The target is a DUF4864 domain-containing protein from Rhodobacterales.

Target sequence: MALCAGPAMAEPVCEMRGAEAYDVLEASKAEFLKGDFETFADKASAVMGSGRDSLDEPIAQLAGLFPEGFESCQTVLQRKEPGGMVQEVTTFNIKANDFPMSLYLAAMPIRGEWQIVHLNFDTSVTKVLDTLR

Starting minibinder sequence: SKAMRDIEFMIEVLEQEDLPRGKRALRLLLELRKNPERVERNAELQVEMVRAVINVDEEAFERAYREIKRN

Folding the sequences together gives this model.
Amino acid sequence: MALCAGPAMAEPVCEMRGAEAYDVLEASKAEFLKGDFETFADKASAVMGSGRDSLDEPIAQLAGLFPEGFESCQTVLQRKEPGGMVQEVTTFNIKANDFPMSLYLAAMPIRGEWQIVHLNFDTSVTKVLDTLR
Amino acid sequence: SKAMRDIEFMIEVLEQEDLPRGKRALRLLLELRKNPERVERNAELQVEMVRAVINVDEEAFERAYREIKRN
């Protein structure tokens, strides 16, 4: 199978208000939504090498409080940068409008493959927004 | 310590939400934070209490809350 340039267009995992879906970001958001935080961390750090171990404690904290994940999510911001980096902020809720957890993800093509290059998450959407580049 | 970092995380969660019993849980965690040995001793119950707040589980909340108050 030949490599495709650019992202494949998948069904959005979260509400996106018409923003373009990027498969690597959607896959990570899907695991986070389900509460599969180990798999989320594996996927989100696969290219960055040694960063995976640093996620052990944060994902254990998430798993302790959200063992069944979340009911819904909304990607509230998508920013496309010159040079191809895409940044997203997504909020996750246990119940509609009641309990946001916010996730920042950044992805870009590296040697022709889309990779997540940065992530952050926090209960405060403001702290996650401060991660934007 | 891990328990101290966990209680800080739980405090942050409760500060961002306005859920039933959230203020009671938050006040208790802020008091516990003053005593690291008590935090360690109650580490699992603190998680259970906050999870009960998140899930709006009154019986689980009251059970964990009472046990923490005794410890």

All structures and binding effects described here were computed, not measured.

The first step, F9I in the binder's helix 1, was predicted to impair binding severely. The phenylalanine had rested against target residues Q61, L65 and M101, and with isoleucine the binder could not be placed reliably. A shorter, branched side chain probably could not cover the surface spanned by the flat ring. The starting design remained the parent, the best design so far and the basis for the next mutation.

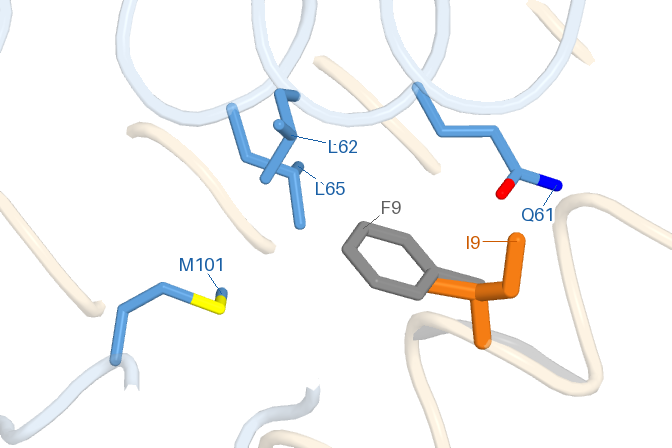
F9I laid onto the parent's pose, with the old side chain in gray, the new one in orange and target residues Q61, L62, L65 and M101 in blue. Dashes in these pictures mark polar contacts in a single prediction; the text follows the consensus of the predictions, so the two can differ.

With R51L, in helix 3, predicted affinity was far lower. The arginine had hydrogen-bonded to the backbone of target G64 and lain against target P67, whereas the variant had no dependable binding geometry. A leucine side chain cannot donate a hydrogen bond, which may explain the loss. R51 stayed.

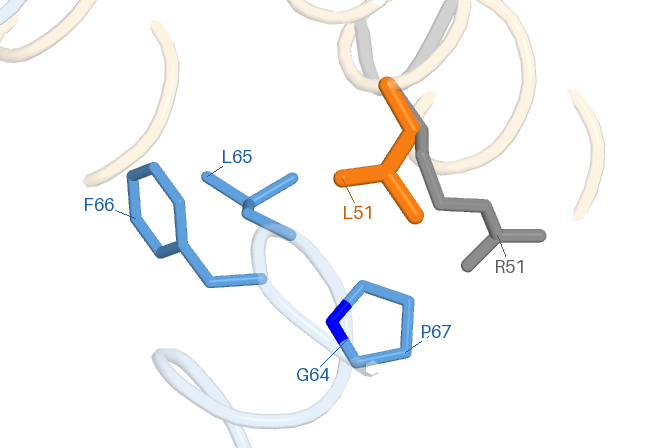
R51L laid onto the parent's pose, with target G64, L65, F66 and P67.

V50I, also in helix 3, was strongly disfavored by the calculation and was dropped. Valine had touched target L65, and the isoleucine variant yielded no trustworthy complex. Since isoleucine is also hydrophobic and only one carbon larger, the result suggested that there was little spare room here.

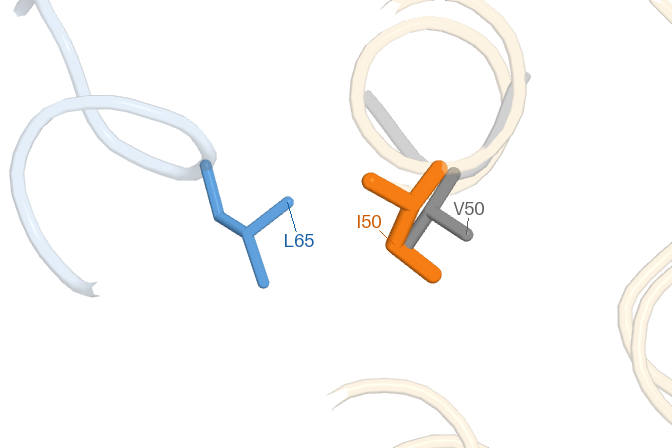
V50I superimposed on the parent's pose, beside target L65.

At the same position, V50L sharply decreased predicted affinity. Again the binder's placement became uncertain, so no new contact could be compared with that of valine on target L65. Leucine has the volume of isoleucine but branches farther from the backbone, so the two results together pointed to size as the likely problem. The parent kept V50.

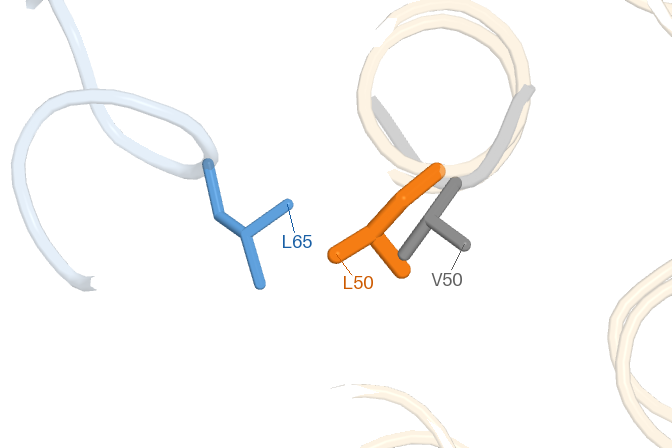
V50L superimposed on the parent's pose, beside target L65.

I54Y, one turn farther along helix 3, was predicted to be very damaging. The isoleucine had nestled against target L65 and F66, and no reliable arrangement emerged with tyrosine. Its bulky ring may have crowded this nonpolar patch, or its hydroxyl may have lacked a partner. I54 was retained.

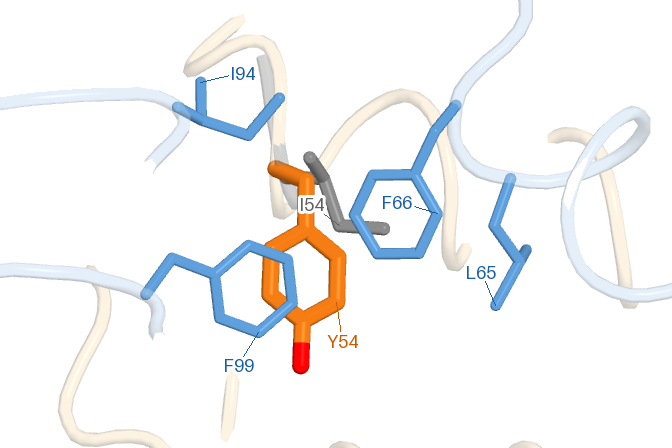
I54Y laid onto the parent's pose, with target L65, F66, I94 and F99.

The next step, E12Q in helix 1, left predicted affinity about the same. Glutamate had formed a salt bridge with target K127 while sitting near the negative charge of target D122. Neutral glutamine had neither interaction and only grazed target T123. Removing an attraction and a repulsion together may have balanced out, and the parent was unchanged.

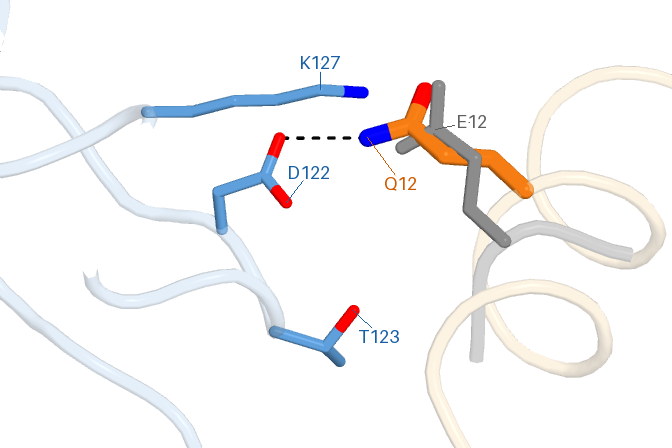
E12Q with target residues D122, T123 and K127.

E12K was predicted to improve binding, and this variant became the parent. Reversing the charge exchanged the partners: lysine formed a salt bridge with target D122 and now had target K127 as its like-charged neighbor. It also lay against target T123. Because one attraction and one repulsion remained, the gain may have come from their geometry or the added packing, and not simply from positive charge.

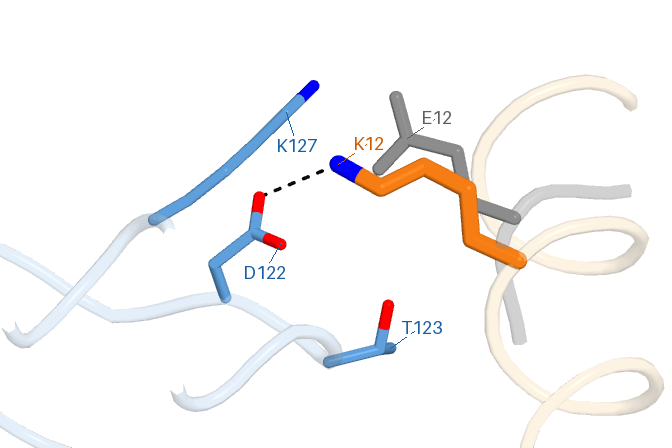
E12K with target residues D122, T123 and K127.

With D6E, in helix 1, predicted affinity was lower. Aspartate had hydrogen-bonded to target Q61, despite lying near the similarly charged target E57. Glutamate escaped that repulsion but merely brushed Q61. The extra methylene probably carried the carboxylate out of hydrogen-bonding position. D6 was kept.

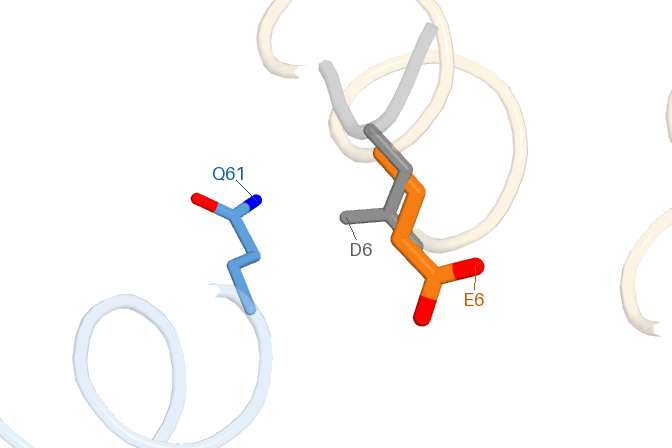
D6E beside target Q61.

R5K, at the adjacent binder position, was disfavored by the calculation. Arginine had both packed against target E57 and formed a salt bridge with it, while lysine preserved only the salt bridge. Binder D6 was no longer close to E57, but any relief from that was apparently too small to compensate. Arginine's broad, flat guanidinium group seemed to offer useful surface as well as charge, and R5 stayed.

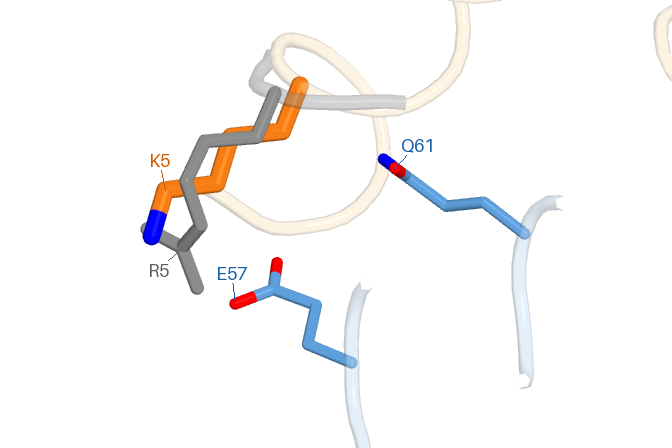
R5K with target residues E57 and Q61.

R5H was predicted to impair binding greatly and was set aside. The complex could no longer be modelled with confidence. Histidine is shorter than arginine and mostly uncharged at neutral pH, so it plausibly gave up both the packing and the salt bridge with target E57. That would fit the milder penalty for lysine, which kept one of the two.

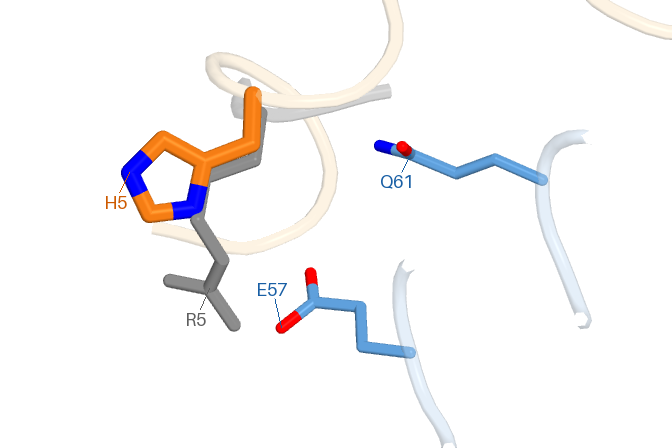
R5H with target residues E57 and Q61.

E17S, in the loop after helix 1, increased predicted affinity and joined E12K in the parent. Glutamate had contacted target F99 in the starting design, but lay against target P100 once K12 was present. Serine instead hydrogen-bonded to target D98, and binder D18 gained a backbone hydrogen bond to the same residue, while binder V13 lost contact with target T123. A small, neutral side chain may have let the loop settle more easily beside an acidic part of the target.

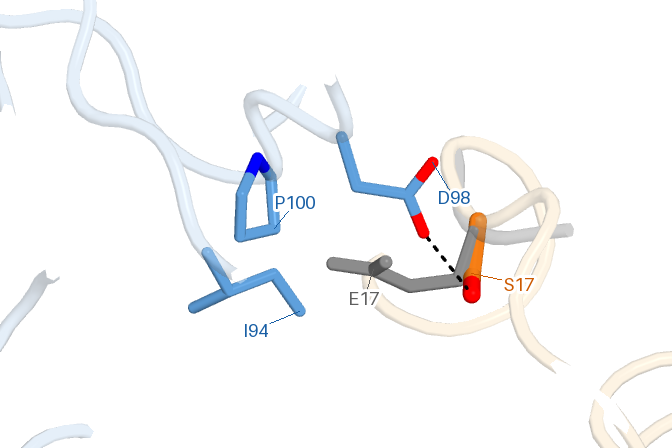
E17S with target residues I94, D98 and P100.

With V50F, predicted affinity decreased steeply, and the mutation was discarded. Where valine had met target L65, the phenylalanine variant gave no credible bound structure. This agreed with the isoleucine and leucine results: every larger hydrophobic residue tried here was heavily penalized, as expected of a tight space.

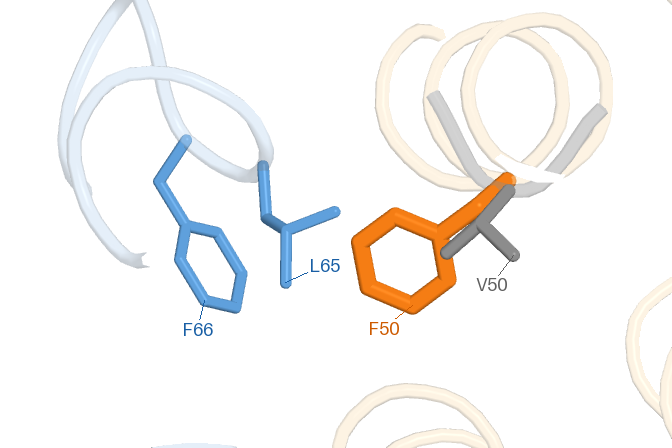
V50F with target residues L65 and F66.

K12D was predicted to be tolerated, with about the same standing as the parent, which kept K12. Aspartate still touched target T123 but had neither the salt bridge to target D122 nor the repulsion from target K127. As with glutamine, the two losses may have offset each other. Position 12 seemed not to require a positive charge, at least with S17 present, and the contacts only partly explained how its variants ranked.

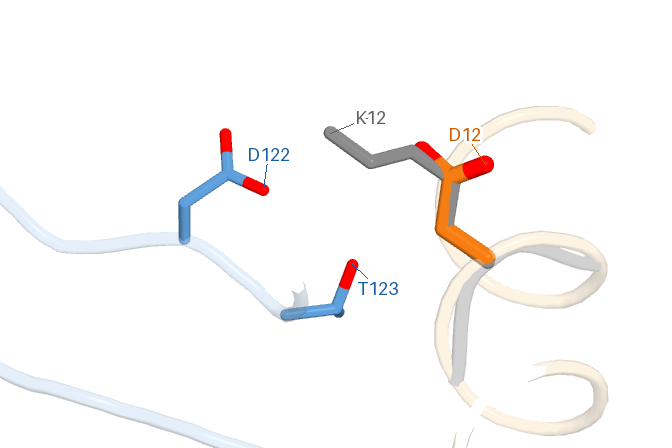
K12D with target residues D122 and T123.

M10V, in helix 1, lowered predicted affinity and was not carried forward. Both methionine and valine touched target L65, but in the variant binder V13 lost its contact with target F66. Valine is shorter and less suited to a helix, and it may have shifted the packing one turn away. A mutation can thus keep its own partner and still disturb a neighbor's.

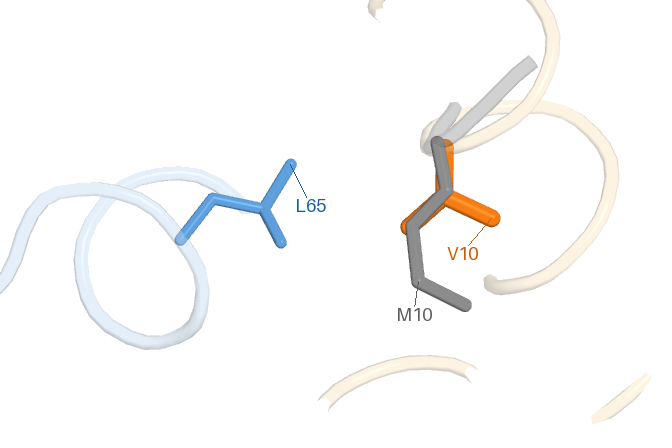
M10V beside target L65.

Q16K, at the end of helix 1, was essentially neutral in the calculation. Glutamine and lysine both rested against target T123, and the added charge found no salt-bridge partner. The contact probably depended on the aliphatic stretch that the two side chains share. The parent retained Q16.

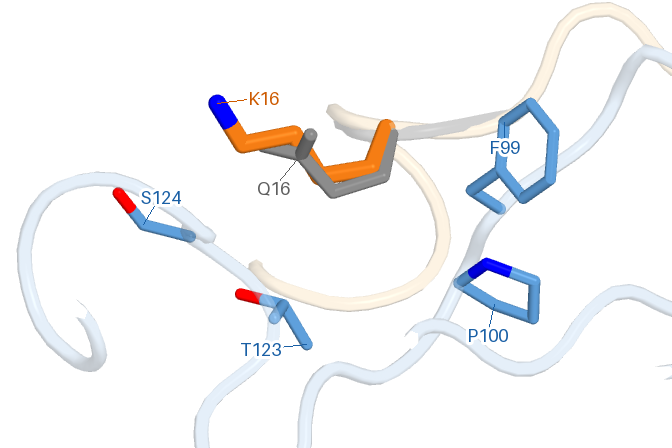
Q16K with target residues F99, P100, T123 and S124.

F9E, in the middle of helix 1, was predicted to be highly damaging, so F9 stayed. In this parent the ring covered target Q61, L62, L65 and M101, while the glutamate variant had no well-defined position on the target. Burying a carboxylate against a largely nonpolar surface strips away its water with little in return, a cost that probably added to the loss of the ring.

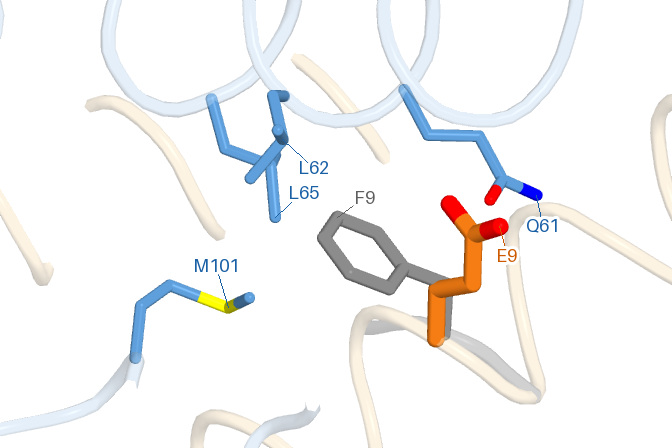
F9E laid onto the parent's pose, with target Q61, L62, L65 and M101.

N55K, in helix 3, was predicted to be advantageous and entered the parent alongside E12K and E17S. Asparagine had only skimmed target K95, and lysine had no persistent target partner, so direct contacts did not explain the gain. Elsewhere, binder S17 and I54 came to lie against target F99, and binder Q16 against target P100. Binder K12 left target T123, and the hydrogen bonds from binder S17 and D18 to target D98 disappeared. The benefit may have been indirect, through a shift toward packing around F99 and P100.

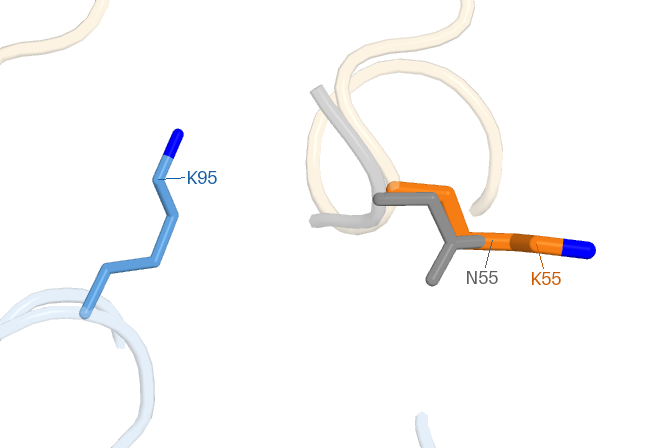
N55K beside target K95.

F9Q was strongly disfavored by the calculation, and the parent kept its phenylalanine. Without the ring lying across target Q61, L62, L65 and M101, the modelled complex was again unreliable. Glutamine is uncharged, so charge alone was unlikely to explain the glutamate result. Since nonpolar isoleucine had also fared badly, the size and flat shape of the ring probably mattered along with its hydrophobicity.

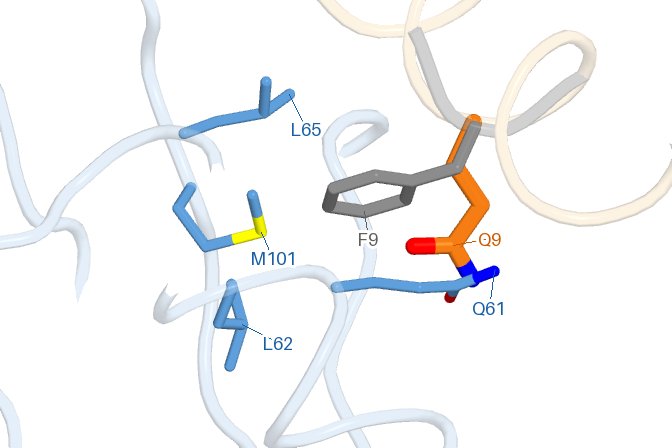
F9Q superimposed on the parent's pose, with target Q61, L62, L65 and M101.

The best design overall carried E12K, E17S and N55K. Its predicted affinity was far higher than that of the starting design, and its interface was modelled with confidence.

Final minibinder sequence: SKAMRDIEFMIKVLEQSDLPRGKRALRLLLELRKNPERVERNAELQVEMVRAVIKVDEEAFERAYREIKRN

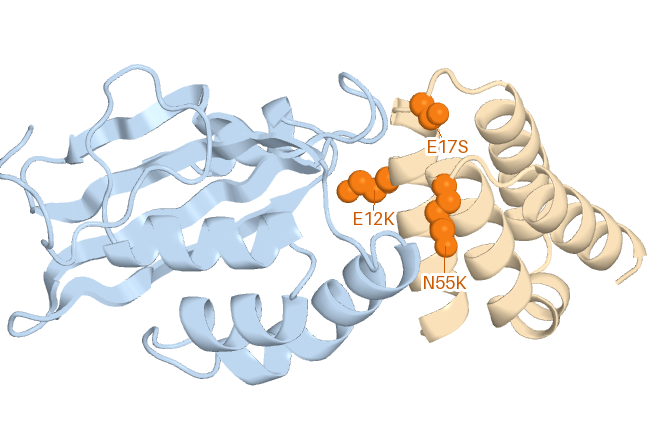
The whole final complex, with the target in pale blue, the binder in pale orange and the side chains changed by E12K, E17S and N55K as orange spheres.

Taken together, the predictions favored a binder that closely fitted the nonpolar surface around target L65, F66 and F99. Binder F9, M10 and V13 from helix 1 and V50 and I54 from helix 3 all converged on target L65. Among the residues tried, the preferences were for an aromatic ring at position 9, a long, flexible methionine at 10, a small valine at 50 and an aliphatic isoleucine at 54. V13, like the loop residue L19 that touched target F99 in the final design, was never varied.

Around that patch, the calculation favored arginine at binder position 5 to pair with and pack against target E57, a short aspartate at 6 to hydrogen-bond with target Q61, and arginine at 51 to reach the backbone of target G64. The predicted gains came at the edges, from lysine at 12 near target D122, a small, neutral serine at 17, and lysine at 55, whose effect appeared indirect. Positions 12 and 16 tolerated changes of charge.

The predictions argued against smaller or polar residues at binder position 9, valine at 10, extra bulk at 50 or 54, a longer acid at 6, and replacing the arginine at 5 or 51. At the center of this interface, even one added carbon was predicted to be costly.